# Nanobody substitutions against a Thiofilum TlpA family protein

The target is a TlpA family protein disulfide reductase from Thiofilum.

Target sequence: MIFLKHALYTLLLSLSLLSVALPSHAMTTMAGKPVKMEQLVGKGRWTAIEIWASTCSICRQTIHHLIEIDQRLPTIDVFGISIDDQAGKAEAQRFIQQHKMRFPNFLSNAAEVDAYLVKHADETFLGTPTLLLFSPQGKLVAVQPGPVTATELKDFIKTL

Starting nanobody, numbered sequentially along the chain: QVQLVESGGGLVQAGGSLRLSCAASGLISSIRAVGWFRQAPGKEREFVAAIYRGGATSYADSVKGRFTISRDNSKNTQYLQMNSLKPEDTAVYYCAASSRAFVPRPSDFAYWGQGTQVTVSS

In silico complex, binder last:
């Protein structure tokens, strides 16, 4: 009698765990496919990644700088990472369309971005916008809170 | 507020070496770049070397292969090792710091030391 009740309880628990086993990824494509930072960088080119949010007024005012980097610096790969999370995906997609951001953009959240920066740069995430610069080998060489112009980025790379 | 204090300057014969130090104090957690500039008599201040928070370094062409910038985070101090010195390296050397990661020009640095003289005799 006791073993049958425990077996039924353990079966229900295992079914419950299976039914709750959702894919849990901090960064995804807009279609929901998991993506890791290592898949975006280290491919023989400099990579600039801007962390932004649809609710960020400074991002709205300054995103044209990132678009200019993408258009004027053809040797640099450009990506965006929205911290709107899955709940804010529709707002992030509207922001991308409104500003004609033709480079790839991904969804994440502030906690995941912070964990990445603590691990790889020994600093906390200070807010949006933040530009990350990766070397052709995929090393994170700079973290810059605030907007970055195409001229600033070009000149910095020339000094390295 | 960030304060920078240089040391290690002096007189050295051509071909010799010096090591400059720059000790930082104050609100140093905000610093994303530390570097060295130099100013020879009658010339404009020029970039020498920088080290960035992420560990990347950059050098002026005139010093590549001879100068090495490094840092000791436990002492909040950065160093410029200067080897194979030439009379043309004679200048006042300034330590500088910035809260920006992308800083190719003197105008991008907000904090400066008082300078230390380096004189290279022929």
């Amino acid at each position: 009698m006791i073993f049958l009740k425990h077996a039924l309880y353990t079966l229900l628990l295992s079914l419950s765990l299976l039914s709750v086993a959702l894919p849990s990824h901090a960064m995804t494509t807009m279609a929901g496919k998991p993506v890791k930072m290592e898949q975006l960088v280290g491919k023989g080119r400099w990579t600039a990644i801007e962390i932004w949010a649809s609710t960020c007024s400074i991002c709205r005012q300054t995103i044209h700088h990132l678009i200019e980097i993408d258009q004027r610096l053809p040797t640099i790969d450009v990506f965006g990472i929205s911290i709107d999370d899955q709940a804010g995906k529709a707002e992030a997609q509207r922001f991308i369309q409104q500003h004609k951001m033709r480079f790839p953009n991904f969804l994440s959240n502030a906690a995941e971005v912070d964990a990445y920066l603590v691990k790889h740069a020994d600093e906390t995430f200070l807010g949006t916008p933040t530009l990350l610069l990766f070397s052709p080998q995929g090393k994170l060489v700079a973290v810059q809170p605030g907007p970055v112009t195409a001229t600033e980025l070009k000149d910095f790379i020339k000094t390295l | 507020q960030v304060q920078l204090v240089e040391s290690g300057g002096g007189l050295v014969q051509a071909g010799g070496s010096l090591r400059l130090s720059c000790a930082a104090s104050g609100l140093i957690s905000s610093i994303r770049a530390v570097g060295w500039f130099r100013q020879a008599p009658g010339k404009e201040r020029e970039f020498v070397a920088a080290i960035y928070r992420g560990g990347a370094t950059s050098y002026a062409d005139s010093v590549k292969g001879r100068f090495t910038i490094s840092r000791d985070n436990s002492k909040n101090t950065q160093y410029l090792q200067m080897n194979s010195l030439k009379p043309e390296d004679t200048a006042v050397y300034y330590c500088a710091a910035s809260s920006r990661a992308f800083v190719p020009r003197p105008s991008d640095f907000a904090y400066w030391g008082q300078g230390t003289q380096v004189t290279v005799s022929s």

All structures and binding outcomes here are computed, not measured.

## Mutant 1

In CDR2, Arg53 forms a salt bridge with target Glu123 and a hydrogen bond to the backbone of target Asp122. What follows from changing arginine 53 to tyrosine?

Prediction: The mutant ranks far worse than the starting design and cannot be placed reliably. A rigid, uncharged ring probably suits this acidic patch poorly.

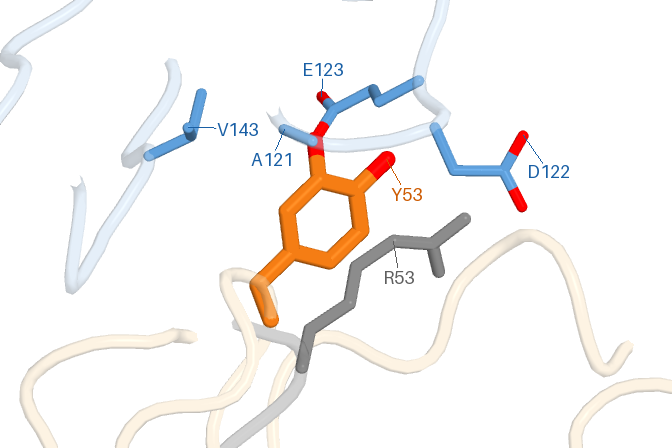
Arginine 53 (gray) to tyrosine (orange), with target Ala121, Asp122, Glu123 and Val143 in blue. Only one of the repeated predictions is pictured each time, with dashes for its possible hydrogen bonds; the text counts only contacts that most of the models share.

## Mutant 2

What about arginine 53 to lysine, at the same contact with target Asp122 and Glu123?

Prediction: The substitution is neutral. Lysine only grazes target Ala121, Asp122 and Glu123, so a flexible, positive side chain may suffice without arginine's exact bonds.

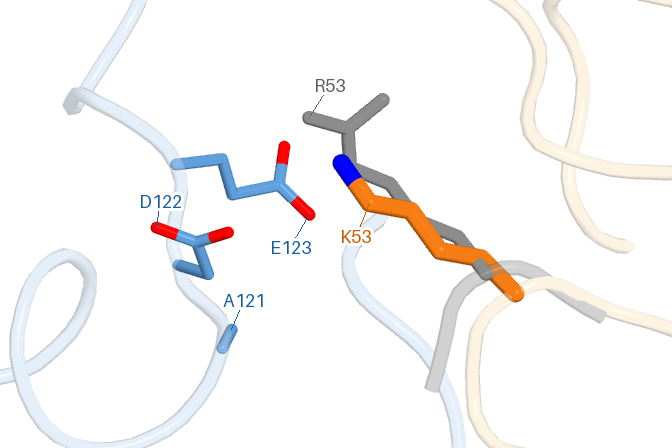
Arginine 53 to lysine, beside target Ala121, Asp122 and Glu123.

## Mutant 3

The backbone of Ala101, in CDR3, hydrogen-bonds to target Gln144. How does alanine 101 to serine fare?

Prediction: The ranking hardly moves. Serine keeps that bond and adds one to the backbone of target Val143, perhaps only repaying the cost of taking its hydroxyl out of water.

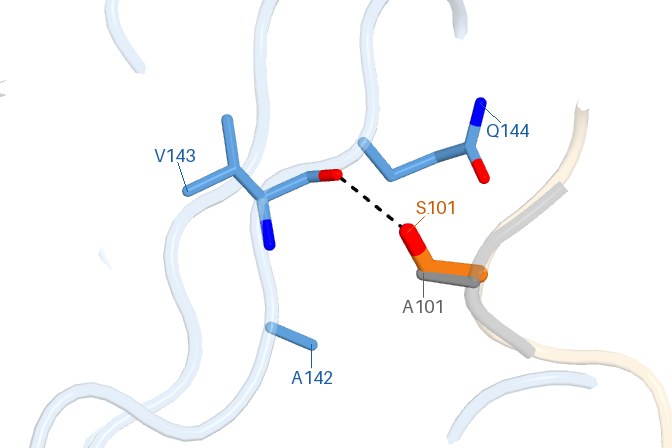
Alanine 101 to serine, near target Ala142, Val143 and Gln144.

## Mutant 4

Ser58, in CDR2, rests against target Thr159 and Leu160. What does serine 58 to tyrosine do?

Prediction: It comes out behind, with an uncertain binding mode. The ring may crowd this end of the target's last helix.

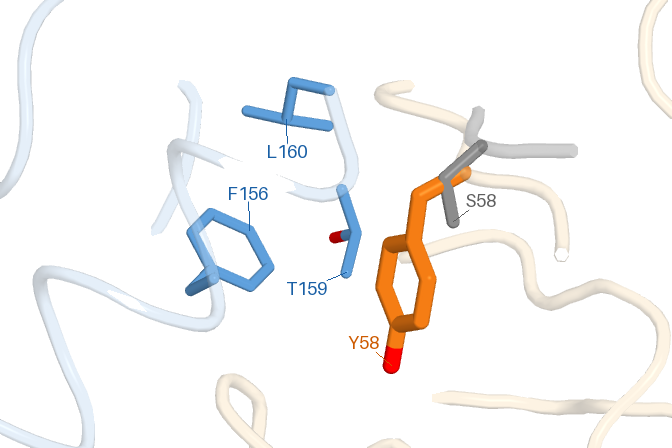
Serine 58 to tyrosine, near target Phe156, Thr159 and Leu160.

## Mutant 5

In CDR3, Arg100 touches target Gln144 and pairs with Glu152. Its neighbor Phe102 nestles among target Leu131, Leu133, Ala142, Gln144, Val148, Leu153 and Phe156. What if arginine 100 to glycine accompanies phenylalanine 102 to leucine?

Prediction: The pair is strongly deleterious, leaving no dependable model of the complex. Lost contacts and a looser loop could both contribute, but neither substitution can be singled out.

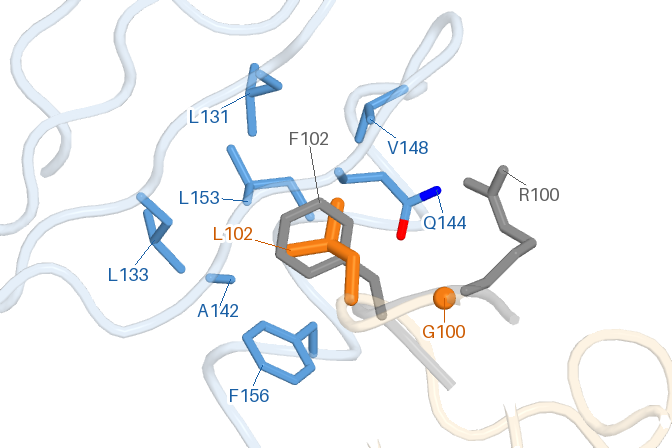
Arginine 100 to glycine and phenylalanine 102 to leucine, with target residues including Leu131, Gln144 and Phe156.

## Mutant 6

Thr57, in CDR2, brushes target Leu160, while Arg100 meets target Gln144 and Glu152. How do threonine 57 to leucine and arginine 100 to tyrosine fare together?

Prediction: They tie with the current lead, still the starting design. Leu57 skims target Thr159 and Leu160. Tyr100 keeps the Gln144 contact without the salt bridge, suggesting that this charge pair is dispensable here.

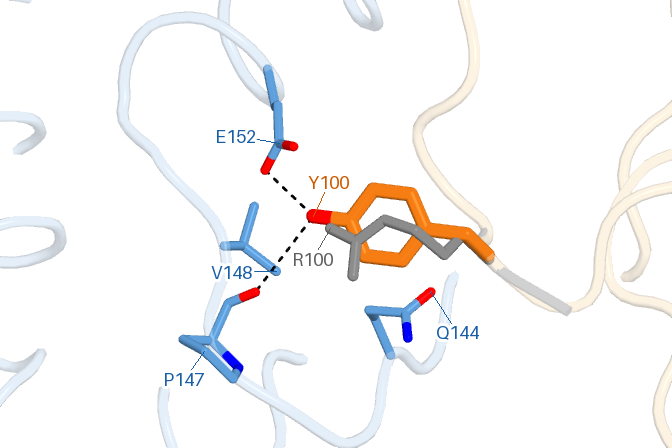
Arginine 100 to tyrosine, near target Gln144, Pro147, Val148 and Glu152.

## Mutant 7

What is the effect of serine 58 to tryptophan, where serine meets target Thr159 and Leu160?

Prediction: The mutant falls far behind and has no trustworthy placement. As with tyrosine, bulk is a plausible cause.

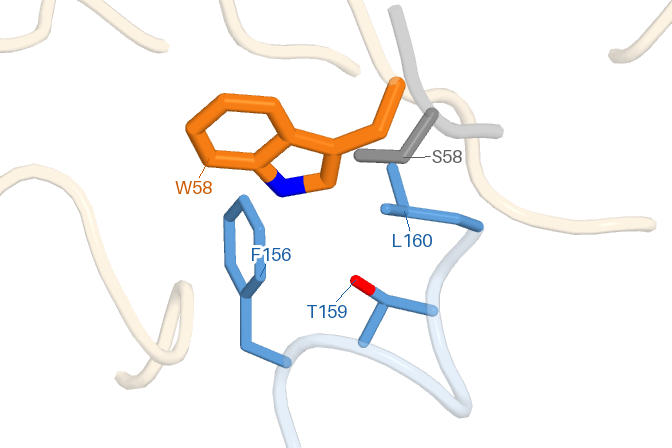
Serine 58 to tryptophan, near target Phe156, Thr159 and Leu160.

## Mutant 8

Arg100 pairs with target Glu152, and Phe102 occupies the hydrophobic pocket. What happens with arginine 100 to serine plus phenylalanine 102 to leucine?

Prediction: This pair ranks far worse, and its docking is uncertain. Shrinking both side chains at once may leave CDR3 too little to hold on with.

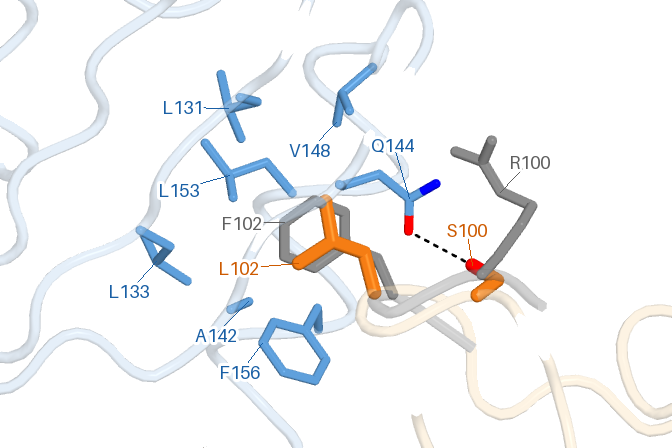
Arginine 100 to serine and phenylalanine 102 to leucine, with target residues including Leu133, Val148 and Leu153.

## Mutant 9

Ser58 lies against target Thr159 and Leu160. How does serine 58 to glutamate compare?

Prediction: It is strongly deleterious, and no clear binding mode emerges. All three replacements are larger than serine, which suggests limited room, and the negative charge may add a penalty.

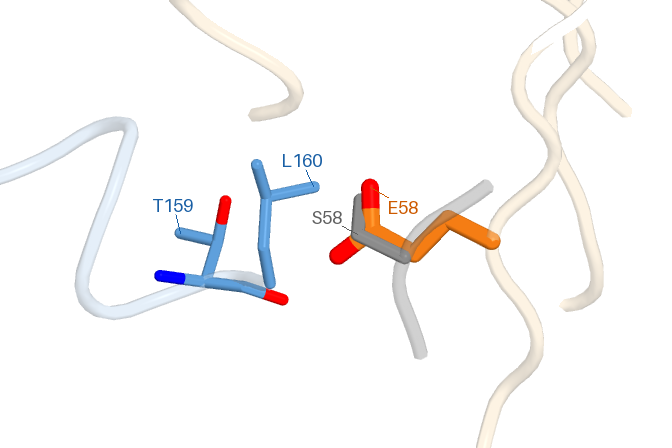
Serine 58 to glutamate, beside target Thr159 and Leu160.

## Mutant 10

Ala56, in CDR2, lightly touches target Val141 and Leu160, and Pro104, in CDR3, leans on target Asp155. What comes of alanine 56 to aspartate with proline 104 to serine?

Prediction: The mutant comes out far ahead and becomes the current lead, carrying both substitutions forward. Asp56 forms a salt bridge with target Lys139 and sits against Val141, while Ser104 keeps the Asp155 contact. The new charge pair may help, as may freeing the loop from proline, but their shares are unknown.

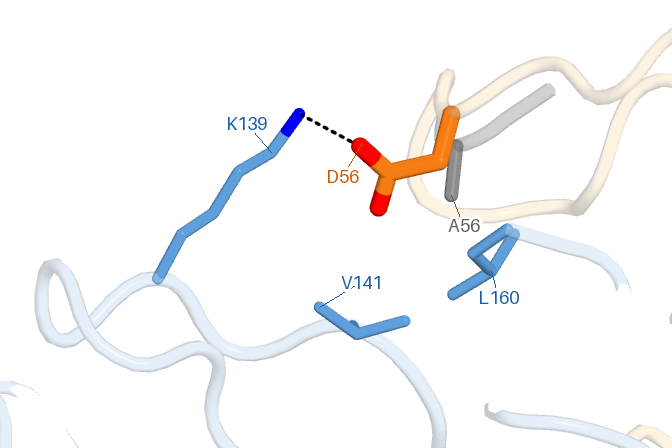
Alanine 56 to aspartate, near target Lys139, Val141 and Leu160.

## Mutant 11

Val103, in CDR3, makes only glancing contact with target Phe156 and Thr159. What does valine 103 to tyrosine do?

Prediction: It ranks far worse than the current lead and cannot be docked with confidence. The ring may collide with the target helix or distort the loop.

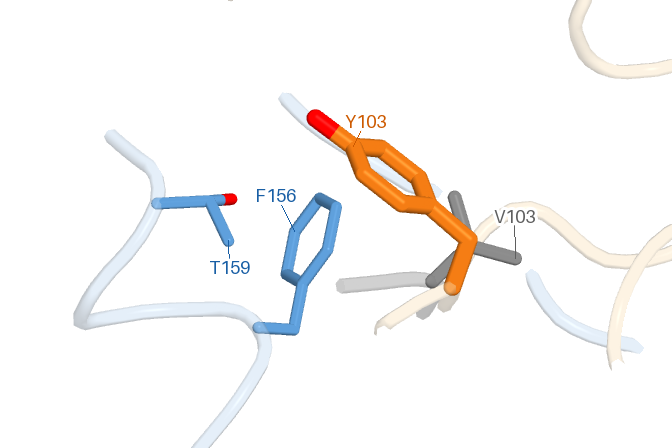
Valine 103 to tyrosine, near target Phe156 and Thr159.

## Mutant 12

In the current lead, Arg53 forms a salt bridge with target Glu123. How does arginine 53 to lysine fare in this background?

Prediction: It is beneficial, and the mutant becomes the current lead. Lysine keeps the salt bridge, so the contacts do not explain the gain. The same substitution was neutral earlier, suggesting that its value depends on the surrounding residues.

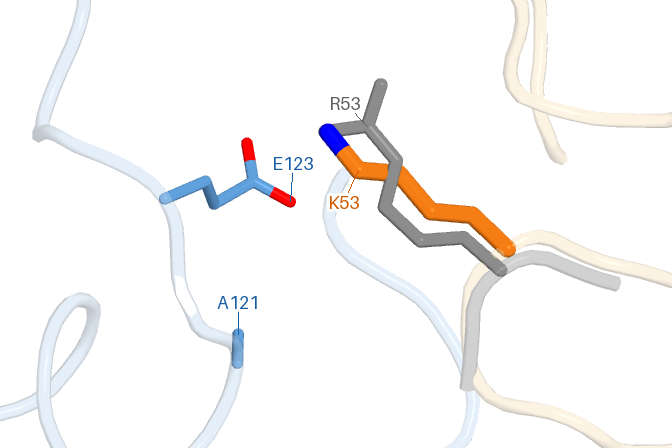
Arginine 53 to lysine, beside target Ala121 and Glu123.

## Mutant 13

Phe102 fills the target pocket lined by Leu131, Leu133, Val148, Leu153 and Phe156. What about phenylalanine 102 to leucine alone?

Prediction: The result is neutral, and phenylalanine stays. Leucine still meets target Ala142, Gln144, Val148 and Phe156, and its backbone hydrogen-bonds to Gln144. It no longer reaches Leu131, Leu133, Glu152 or Leu153, and binder Arg32 loses its bond to the target Val143 backbone. This tolerance hints that position 100 mattered in mutants 5 and 8, although their background differed.

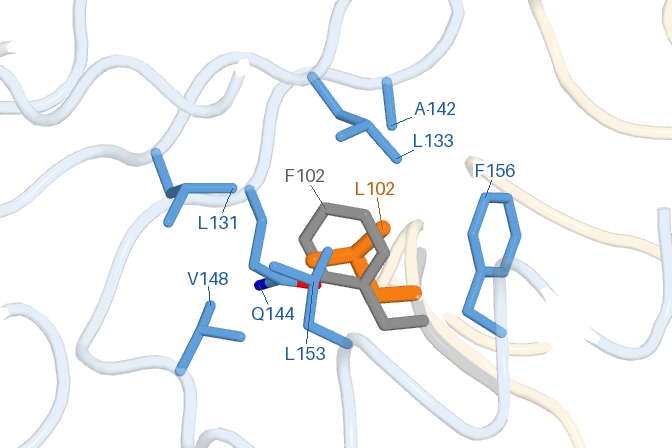
Phenylalanine 102 to leucine, among target residues including Leu131, Val148 and Phe156.

## Mutant 14

Gly54, in CDR2, scarcely reaches target Lys139 and Val141. What is the effect of glycine 54 to leucine?

Prediction: The mutant ranks better and takes over as the current lead. Leucine settles against target Ala121, Leu140, Val141 and Ala142, probably burying a nonpolar patch that glycine left uncovered.

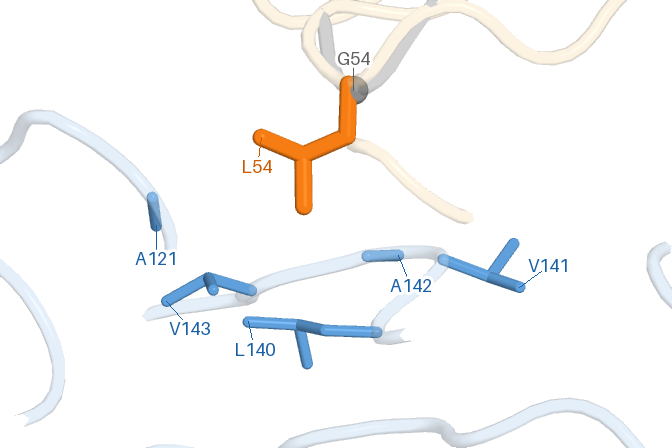
Glycine 54 to leucine, with target Ala121, Leu140, Val141, Ala142 and Val143.

## Mutant 15

Val34, in CDR1, has no consistent contact with the target. What follows from valine 34 to methionine?

Prediction: The two rank about level, and valine stays. Methionine also remains off the interface, which may explain the tie, although binder Arg105 loses a salt bridge with target Asp155.

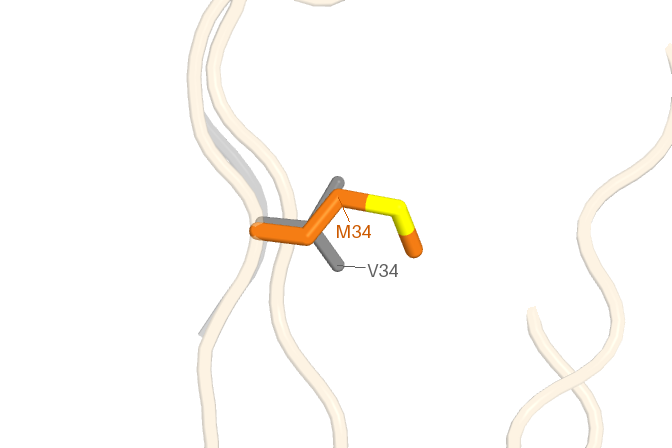
Valine 34 to methionine, with no target residue close enough to show.

## Mutant 16

Val103 now only brushes target Phe156. How does valine 103 to proline fare?

Prediction: It comes out behind. Proline touches Phe156 just as lightly, and binder Ala101 gains contact with target Gln144, so the contacts do not account for the drop. Proline may constrain CDR3 unfavorably.

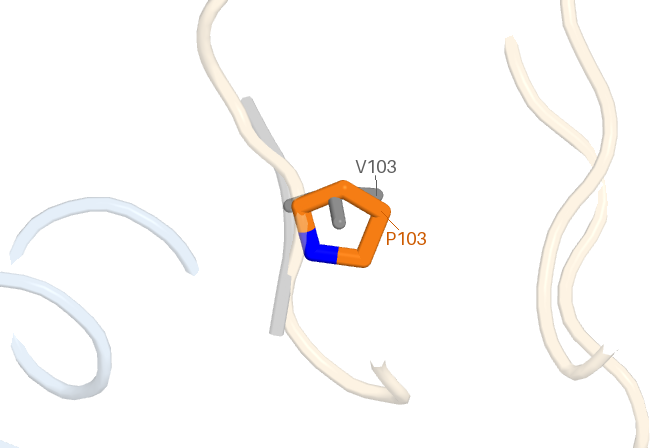
Valine 103 to proline, with no target residue close enough to show.

## What the predictions favor

The best design is mutant 14, which ranks far better than the start and has a confidently modelled interface. It carries arginine 53 to lysine, glycine 54 to leucine, alanine 56 to aspartate and proline 104 to serine.

Final sequence: QVQLVESGGGLVQAGGSLRLSCAASGLISSIRAVGWFRQAPGKEREFVAAIYKLGDTSYADSVKGRFTISRDNSKNTQYLQMNSLKPEDTAVYYCAASSRAFVSRPSDFAYWGQGTQVTVSS

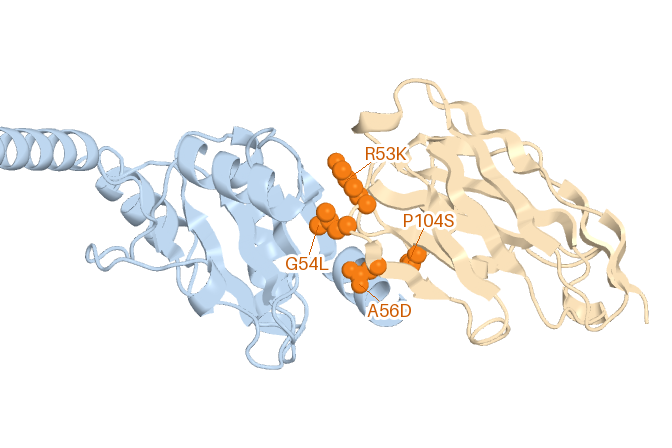
The final complex, with the target pale blue, the binder pale orange and the changed side chains as orange spheres.

The predictions favor hydrophobic side chains at two binder positions: phenylalanine or leucine at 102, in the pocket by target Val148 and Phe156, and leucine at 54, over target Leu140 to Ala142. Binder Tyr52 covers target Phe156 and Leu160, and the Ala101 backbone bonds to target Gln144.

Complementary charges surround these contacts. Binder Arg32 and Lys53 pair with target Glu123, Arg100 with Glu152, and Arg105 with Asp155. Binder Asp56, favored together with Ser104, pairs with target Lys139.

The predictions also favor keeping a small serine at binder position 58 and valine at 103. They disfavor tyrosine at 53, tyrosine, tryptophan or glutamate at 58, tyrosine or proline at 103, and shrinking positions 100 and 102 together.